# A minibinder interface on a Brevundimonas recombinase family protein

## The starting design

The target is a recombinase family protein from Brevundimonas, possibly a single domain of it, and the binder is a 70-residue minibinder. All structures and binding effects described here are computed, and none is a laboratory measurement.

Target sequence: MSDKKPKRACIYAYTAQTCSPEVDKQVLACRAVALANDFAIEKTEIDGGRSGPNMIGRDGLARVLQAAEAGEFDTLIIKSLDRLGRDANVSASILVRLQMYRIQLVTADAGVISLEDAAVRMVEGAGALQRQARQ

Starting binder sequence: QKKLKKKVKKFIPYFDLPPPKLKKKGKDSPITKFLIRIFERLIKVVKKSKGDGYAIEAAMKFYSILLSLL

Co-folded model of the target and the binder:
């Protein structure tokens, strides 16, 4: 019986911008977190930052969720919560799936975060963003 | 107008995957406990925002989406 096995991590990076290297910076930040916590990186998926219009889809996120359902990793590392999207339909759906698959969520900005804390932060951010858009 | 906005939200491609199958939803299930914890936290957000309609709207929308996925 061993409780010393490293967590198995998946890194997910995303940008809506075309032709942007930002996803490379996100991957580096997430890898630094994995190293600092002795996580074994099992998978890295990227959406966006490539040339052309076909990058609008989130096929990488679909692969992440499929791997999570299959039990291929137990920890998801992203740079920050807004990488899951600003649409409540997207972000709420992802949180439910992470809870169902028992996936730990880690952000490079804040470290380990509970899924309920993530939900609260997402709601607080959405309210602040709408308030700013009015101004 | 509203029909267009509803269609766009409905067809956001993050649901290219089949919806998760939630077979049991008893009061003690992990998903039910998760939703209760989120609800309690969102009530605190709403109370702290006092009179901020944007915070209330965001909280209600997020929670209703969470419930609809069950």
């Amino acid at each position: 019986m061993s409780d010393k096995k490293p967590k198995r991590a998946c890194i997910y990076a995303y940008t809506a911008q075309t032709c942007s290297p930002e996803v490379d910076k996100q991957v580096l930040a997430c890898r630094a977190v994995a190293l600092a916590n002795d996580f074994a990186i099992e998978k890295t998926e990227i959406d966006g930052g490539r040339s052309g219009p076909n990058m609008i889809g989130r096929d990488g996120l679909a692969r992440v969720l499929q791997a999570a359902e299959a039990g291929e990793f137990d920890t998801l590392i992203i740079k920050s919560l807004d990488r899951l999207g600003r649409d409540a339909n997207v972000s709420a759906s992802i949180l439910v799936r992470l809870q169902m698959y028992r996936i730990q969520l880690v952000t490079a900005d804040a470290g380990v975060i509970s899924l309920e804390d993530a939900a609260v932060r997402m709601v607080e951010g959405a309210g602040a963003l709408q308030r700013q858009a009015r101004q | 107008q509203k029909k267009l906005k509803k269609k766009v939200k409905k067809f956001i491609p993050y649901f290219d995957l089949p919806p998760p199958k939630l077979k049991k939803k008893g009061k003690d299930s992990p998903i039910t406990k998760f939703l209760i914890r989120i609800f309690e936290r969102l009530i605190k957000v709403v109370k702290k925002s006092k009179g901020d309609g944007y915070a209330i709207e965001a909280a209600m929308k997020f929670y209703s989406i969470l419930l609809s996925l069950l």

The starting design lays its helices 2 and 3 against a largely helical surface of the target. From helix 2, Ile31, Phe34, Ile38, Leu42 and Val45 pack along a strip running from target Gln99 to target Glu124. Beside them, Arg37 and Arg41 form salt bridges with target Glu116 and Asp117, respectively.

In the loop before helix 3, Asp52 pairs with target Arg131. Helix 3 places Tyr54 against target Gln130, Arg131 and Arg134, and Phe62 among target Ala92, Leu95, Ala119, Met122 and Val123. Its Ile65, Leu66 and Leu69 cover the target helix between Ala88 and Val96.

Each trial makes one or more swaps in the current lead, the best binder so far, and is compared with it.

## Helix 2 and the turn into helix 3

Trial 1 puts histidine in place of Phe15, glutamine in place of Leu17, isoleucine in place of Phe34 and histidine in place of Tyr54. Predicted affinity falls far below that of the current lead, and the variant cannot be placed reliably on the target. In the lead, Phe15 and Leu17 make no lasting contact, whereas Phe34 rests on target Gln99, Leu115 and Glu116, and Tyr54 hydrogen-bonds to target Arg134. Altering those two rings is a plausible cause, but no swap is tested separately.

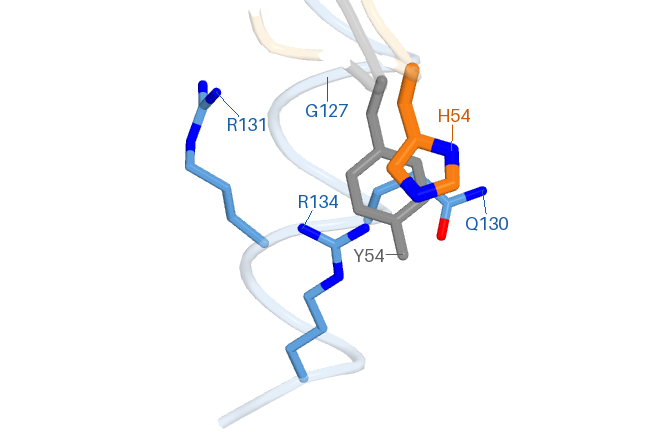
Histidine (new side chain, orange) in place of Tyr54 (old side chain, gray), with target Gly127, Gln130, Arg131 and Arg134 in blue. In every panel, a dashed line is a polar contact in that particular model; a bond that most other predictions lack is treated as absent in the text.

In trial 2, threonine in place of Arg41 is expected to weaken the complex greatly. Arg41 bridges to target Asp117 while lying against target Val120, and without it no dependable binding position emerges. Threonine is short and uncharged, so it probably provides neither the ion pair nor the reach.

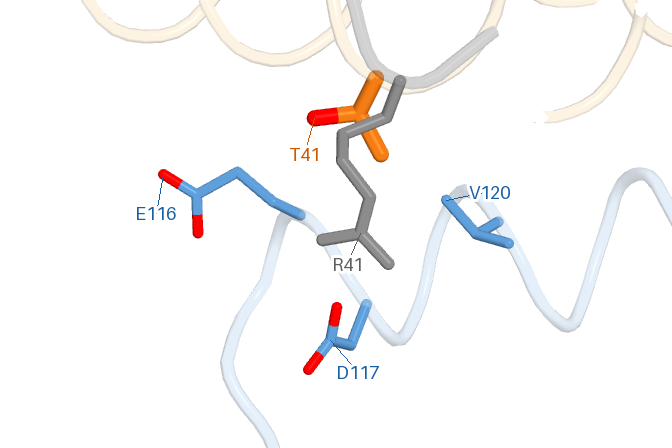
Threonine in place of Arg41, with target Glu116, Asp117 and Val120.

Trial 3 models tryptophan in place of Leu42, which appears to impair binding severely. Leucine sits against target Val123, while the variant's placement is uncertain. Both side chains are hydrophobic, so the likelier problem is that the bulky indole does not fit.

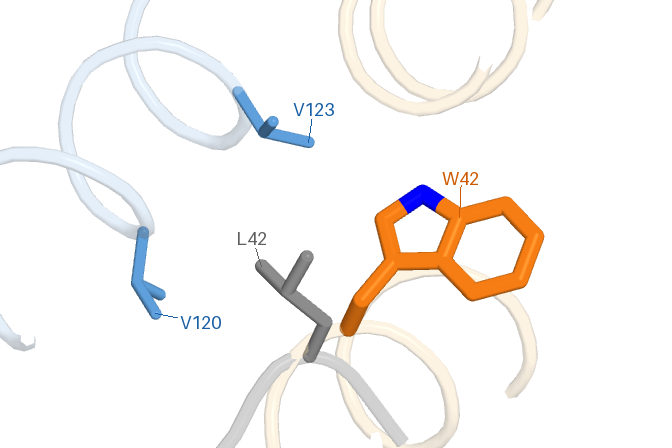
Tryptophan in place of Leu42, with target Val120 and Val123.

With tyrosine in place of Asp52, trial 4 roughly matches the current lead in predicted affinity. The salt bridge to target Arg131 gives way to packing on target Ala126, Gly127 and Gln130, with a hydrogen bond to the Gly127 backbone. The binder also shifts: Phe15 reaches target Arg58, and Tyr54 trades target Gln130, Arg131 and Arg134 for Ala88 and Val123. Gains and losses seem to cancel, and the lead keeps Asp52.

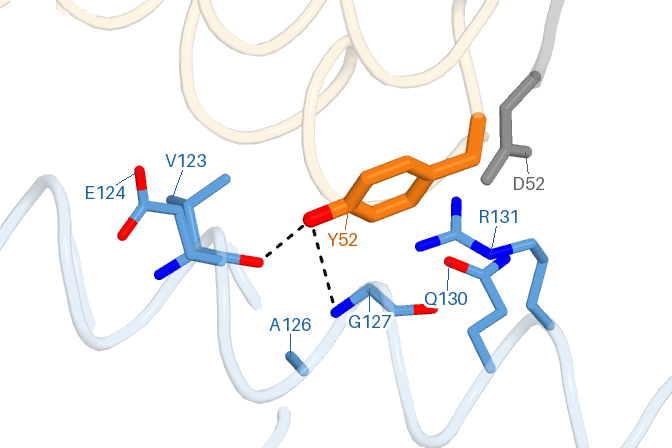
Tyrosine in place of Asp52, with the old binder laid onto the new pose beside target Ala126, Gly127, Gln130 and Arg131.

## Helix 3 and the contacts around target Gln99

Trial 5 combines aspartate in place of Phe34, methionine in place of Tyr54, tryptophan in place of Phe62 and isoleucine in place of Leu69. The set is expected to weaken the complex sharply, and it yields no trustworthy pose. All four original residues touch the target, with Phe62 in the central hydrophobic patch and Leu69 on target Ser93 and Val96. Tryptophan may crowd that patch, but its effect cannot be separated from the others.

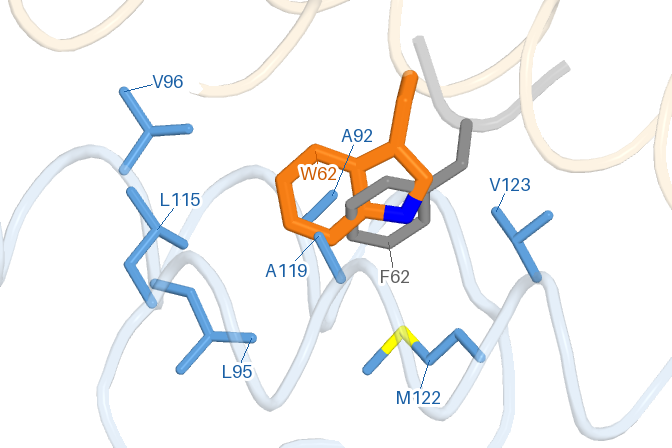
Tryptophan in place of Phe62, with target Ala92, Leu95, Ala119, Met122 and Val123.

Leucine in place of Ile31, modeled in trial 6, appears to leave binding essentially unaffected. Isoleucine packs against target Gln99, whereas leucine only grazes target Val96 and Gln99. The exact shape of this hydrophobic side chain seems to matter little, and the lead retains isoleucine.

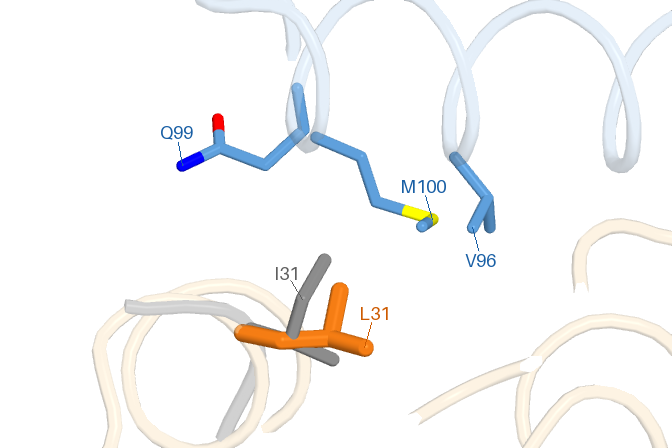
Leucine in place of Ile31, with target Val96, Gln99 and Met100.

Trial 7 puts glutamate in place of Pro18, and computed affinity stays about level with the current lead. Neither residue makes a persistent contact from this loop position. The hydrogen bond between Tyr54 and target Arg134 disappears at no evident cost, which suggests that it contributes little. The swap is not carried forward.

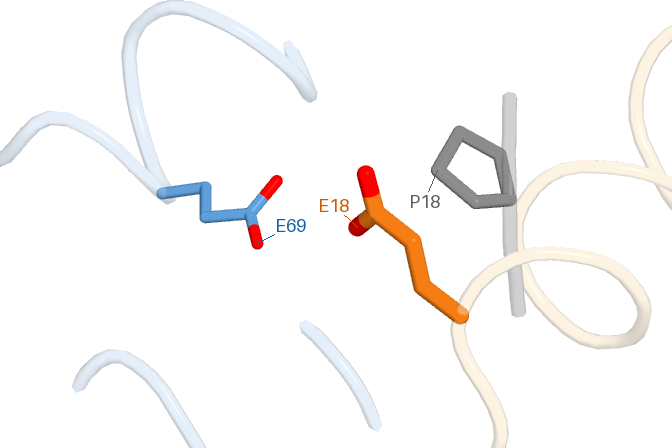
Glutamate in place of Pro18, with target Glu69.

In trial 8, aspartate in place of Phe34, this time alone, is expected to weaken the complex drastically. The variant has no well-defined position on the target. The swap removes a ring that covers target Leu115 and Gln99, and it brings a negative charge near target Glu116, so lost packing and repulsion may both contribute. This swap would be enough to account for the outcome of trial 5, leaving the other three swaps there unjudged.

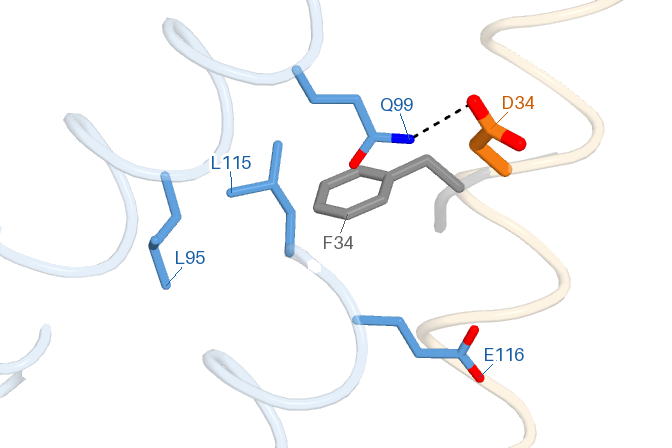
Aspartate in place of Phe34, with target Leu95, Gln99, Leu115 and Glu116.

Trial 9 models valine in place of Leu66, and it appears to impair binding. Leucine reaches target Ala92, but the valine variant cannot be docked with confidence. Valine is shorter and branches next to the backbone, which suits a helix less well, and either feature could be responsible.

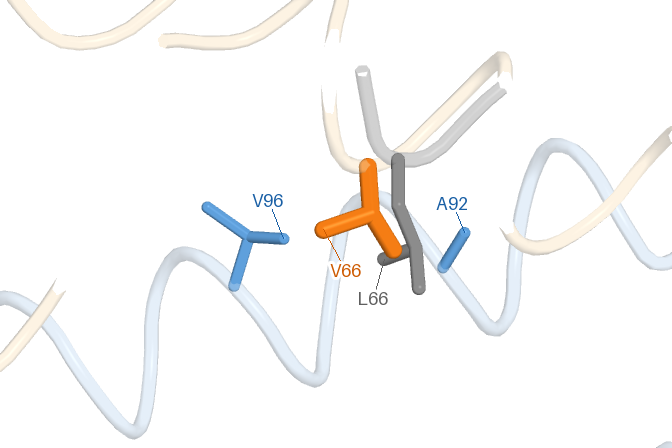
Valine in place of Leu66, with target Ala92 and Val96.

## The acidic patch and the target helix around Asn89

Trial 10 carries asparagine in place of Leu17, valine in place of Lys21, valine in place of Ile38 and phenylalanine in place of Ile65. Predicted affinity decreases relative to the current lead. The two loop positions still make no stable contact, and Val38 keeps isoleucine's packing on target Glu116 and Ala119. Phe65 stays on target Asn89 and Ala92 but exchanges Ala88 for Ser93. Meanwhile, Phe62 loses target Leu95 and Tyr54 loses its hydrogen bond to target Arg134. The larger ring at position 65 may lift helix 3, though the trial does not isolate it.

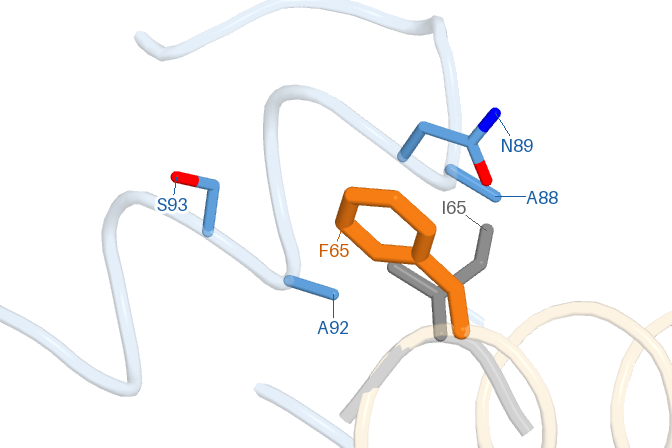
Phenylalanine in place of Ile65, with target Ala88, Asn89, Ala92 and Ser93.

In trial 11, lysine in place of Ile38 is expected to weaken the complex greatly, and no reliable pose is found. A positive charge might seem suited to the neighboring target Glu116, but isoleucine also covers target Ala119. Since valine preserves both contacts in trial 10, the site probably calls for a compact nonpolar group.

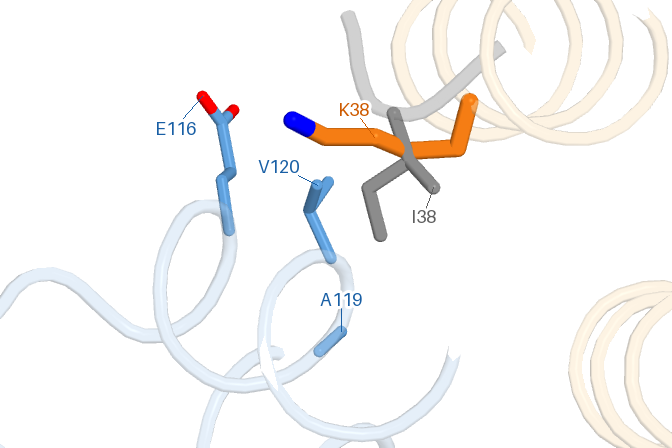
Lysine in place of Ile38, with target Glu116, Ala119 and Val120.

Trial 12 models methionine in place of Leu22, leucine in place of Ile31, tyrosine in place of Arg41 and isoleucine in place of Leu66. Together they appear to impair binding severely, leaving the binder's position unresolved. Leu22 has no regular contact to lose, and Leu31 is neutral by itself. Suspicion therefore falls on Tyr41, which cannot form a salt bridge with target Asp117, and on Ile66, which branches near the backbone as valine does.

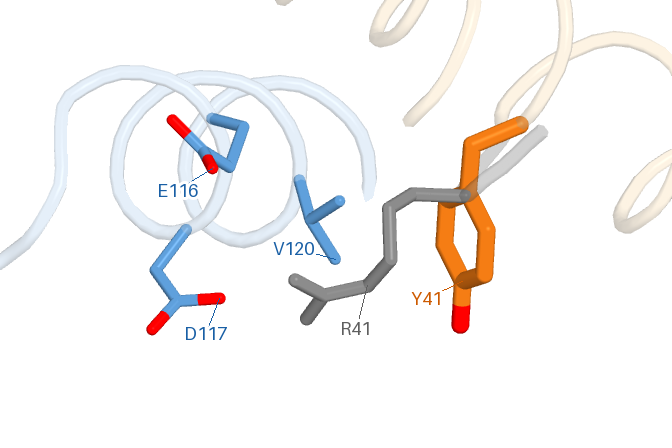
Tyrosine in place of Arg41, with the variant laid onto the earlier design's pose beside target Glu116, Asp117 and Val120.

With alanine in place of Ile65, trial 13 raises predicted affinity, and this variant becomes the current lead. Isoleucine touches target Ala88, Asn89 and Ala92. Alanine keeps only Asn89, but Phe62 now also reaches target Ser91. A small, helix-favoring residue may let helix 3 settle closer to the target, a reading consistent with the loosened Phe62 packing in trial 10.

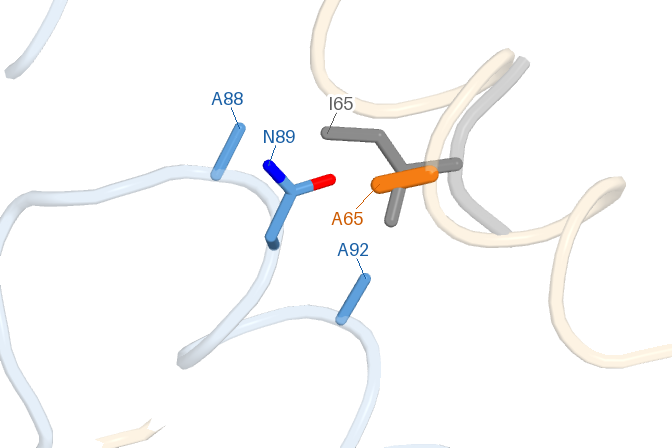
Alanine in place of Ile65, with target Ala88, Asn89 and Ala92.

## The N-terminal loop and the start of helix 3

Trial 14 introduces leucine in place of Gln1, leucine in place of Tyr54, glutamine in place of Ala59 and threonine in place of Lys61. These swaps are expected to weaken the complex sharply, and the variant cannot be positioned with any certainty. In the lead, Gln1 has no steady partner, Ala59 brushes target Val123, and Lys61 skims target Ala88 and Gln130. Tyr54 is more engaged, lying against target Gly127, Gln130, Arg131 and Arg134. Leucine offers those polar side chains no partner, and glutamine may overfill position 59, but neither explanation is tested alone.

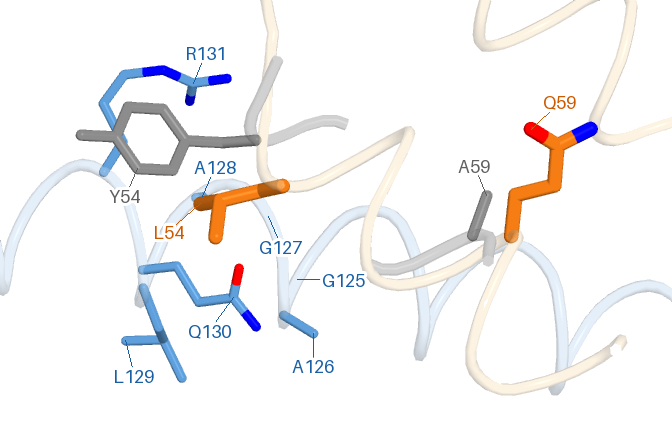
Leucine in place of Tyr54 and glutamine in place of Ala59, with the variant laid onto the earlier design's pose beside target residues Gly125 to Arg131.

Trial 15 models tyrosine in place of Gln1, threonine in place of Tyr14, tyrosine in place of Pro20 and aspartate in place of Ile31. The combination appears to impair binding heavily. In the current lead, Tyr14 packs on target Val90 and Pro20 on target Arg97, and neither replacement keeps a stable contact. Asp31 only brushes target Gln99 and Met100, while position 1 remains unengaged. The loop may now help hold the binder, although the new charge at position 31 could also explain the loss.

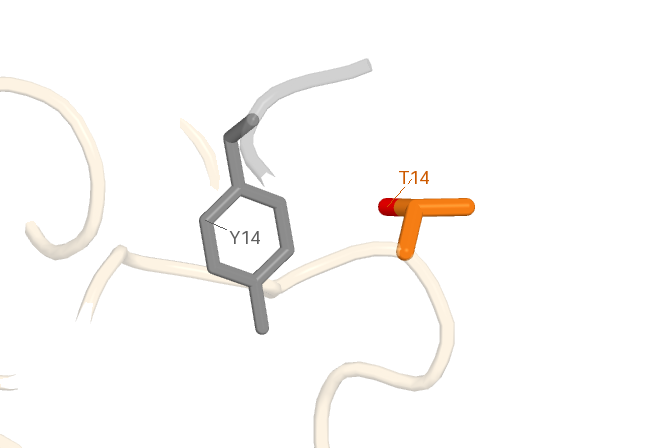
Threonine in place of Tyr14, with the old binder laid onto the new pose and no target residue near enough to be drawn.

Trial 16 puts aspartate in place of Tyr54, leucine in place of Ala55, asparagine in place of Lys61 and methionine in place of Phe62. Computed affinity increases, and all four swaps join Ala65 in the current lead. Asp54 keeps the packing on target Gly127, Gln130 and Arg131 and forms a salt bridge with target Arg134. Unlike the histidine, methionine and leucine tried there, it complements the arginines' charge. Leu55 packs on target Val123 and Glu124, where alanine only grazed target Arg131, and Asn61 remains as marginal as lysine.

Met62 covers less than phenylalanine does, but retains target Ala92, Met122 and Val123. Elsewhere, Phe15 gains target Arg58, Ala65 gains target Ala88 and Leu69 gains target Ala92, while Val45 loses target Glu124. The salt bridge and the added leucine are plausible sources of the gain, but the credit belongs to the set.

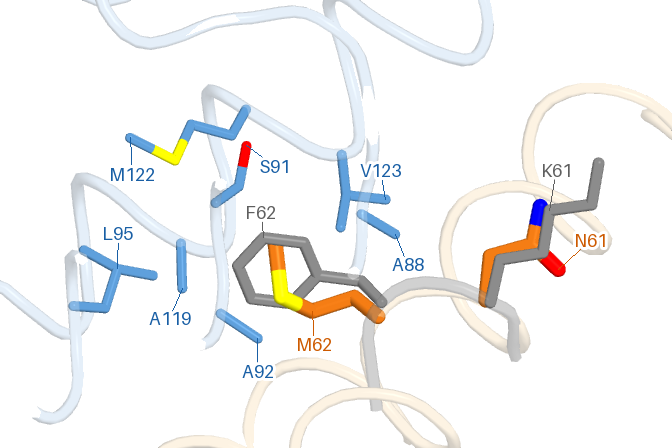
Methionine in place of Phe62 and asparagine in place of Lys61, with target Ala88, Ala92, Leu95, Met122 and Val123.

Trial 17 combines leucine in place of Ile31, asparagine in place of Asp52, phenylalanine in place of Leu55 and proline in place of Ser68. The set is expected to weaken the complex. Leu31 gives up firm packing on target Val96 and Gln99, and uncharged Asn52 loses the salt bridge to target Arg131. Phe55 leaves target Val123 and lies on target Glu124, Gly127 and Ala128. Position 68 has no lasting contact either way, but proline can distort a helix, which might explain why Met62 loses target Met122 and Leu69 loses target Ala92. These effects cannot be separated, and the lead is unchanged.

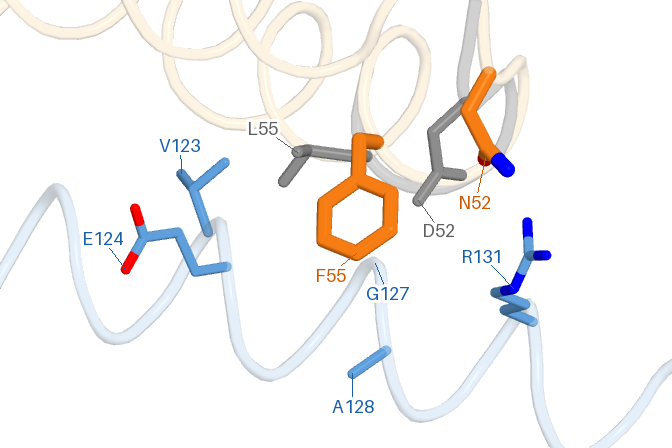
Phenylalanine in place of Leu55 and asparagine in place of Asp52, with target Val123, Glu124, Gly127, Ala128 and Arg131.

## The whole complex

The best design overall comes from trial 16 and differs from the start by Asp54, Leu55, Asn61, Met62 and Ala65. It is predicted to bind far better than the starting design, and its interface is modeled with confidence.

Final binder sequence: QKKLKKKVKKFIPYFDLPPPKLKKKGKDSPITKFLIRIFERLIKVVKKSKGDGDLIEAAMNMYSALLSLL

Helix 2 keeps both salt bridges, and Glu57 on helix 3 hydrogen-bonds to target Gln130. The N-terminal loop, though unchanged in sequence, now forms part of the interface. Its Phe15 packs on target Arg58, Leu61 and Val90, and its Leu17 on target Leu65. The Pro18 backbone hydrogen-bonds to target Arg97, and Pro20 and Leu22 both reach target Met100.

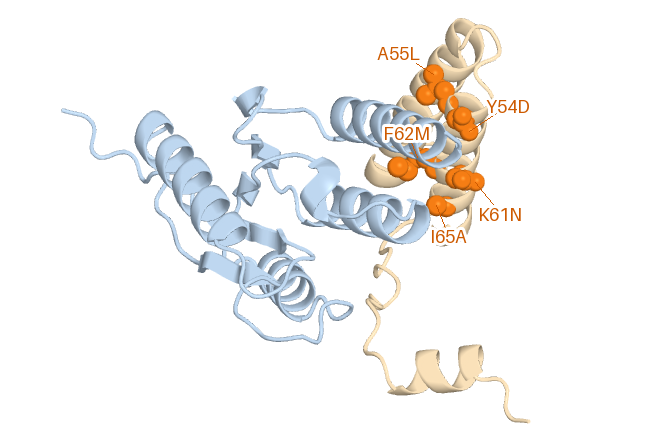
The final complex, with the target in pale blue, the binder in pale orange and the side chains that differ from the start as orange spheres.

## What the target wants from a binder

The predictions favor a closely fitted hydrophobic face with complementary charges at its edges. On binder helix 2, they favor phenylalanine at 34 over target Leu115, a compact nonpolar residue at 38 over target Ala119, and leucine at 42 against target Val123. Arg41 pairs with target Asp117 and is costly to replace with threonine. Arg37 pairs with target Glu116 but is never varied. Position 31 accepts isoleucine or leucine.

On binder helix 3, the clearest preferences are for alanine at 65, facing target Asn89, and for leucine over valine at 66. Aspartate at 54 toward target Arg134, leucine at 55 and methionine at 62 are favored as part of one combined change. In the preceding loop, Asp52 suits target Arg131, although tyrosine does about as well in a shifted pose.

The predictions argue against aspartate at 34, lysine at 38, tryptophan at 42 and removal of the positive charge at 41. With less certainty, because the swaps come in groups, they also argue against a large ring at 65, proline within helix 3 and disturbing the loop once it lies on the target.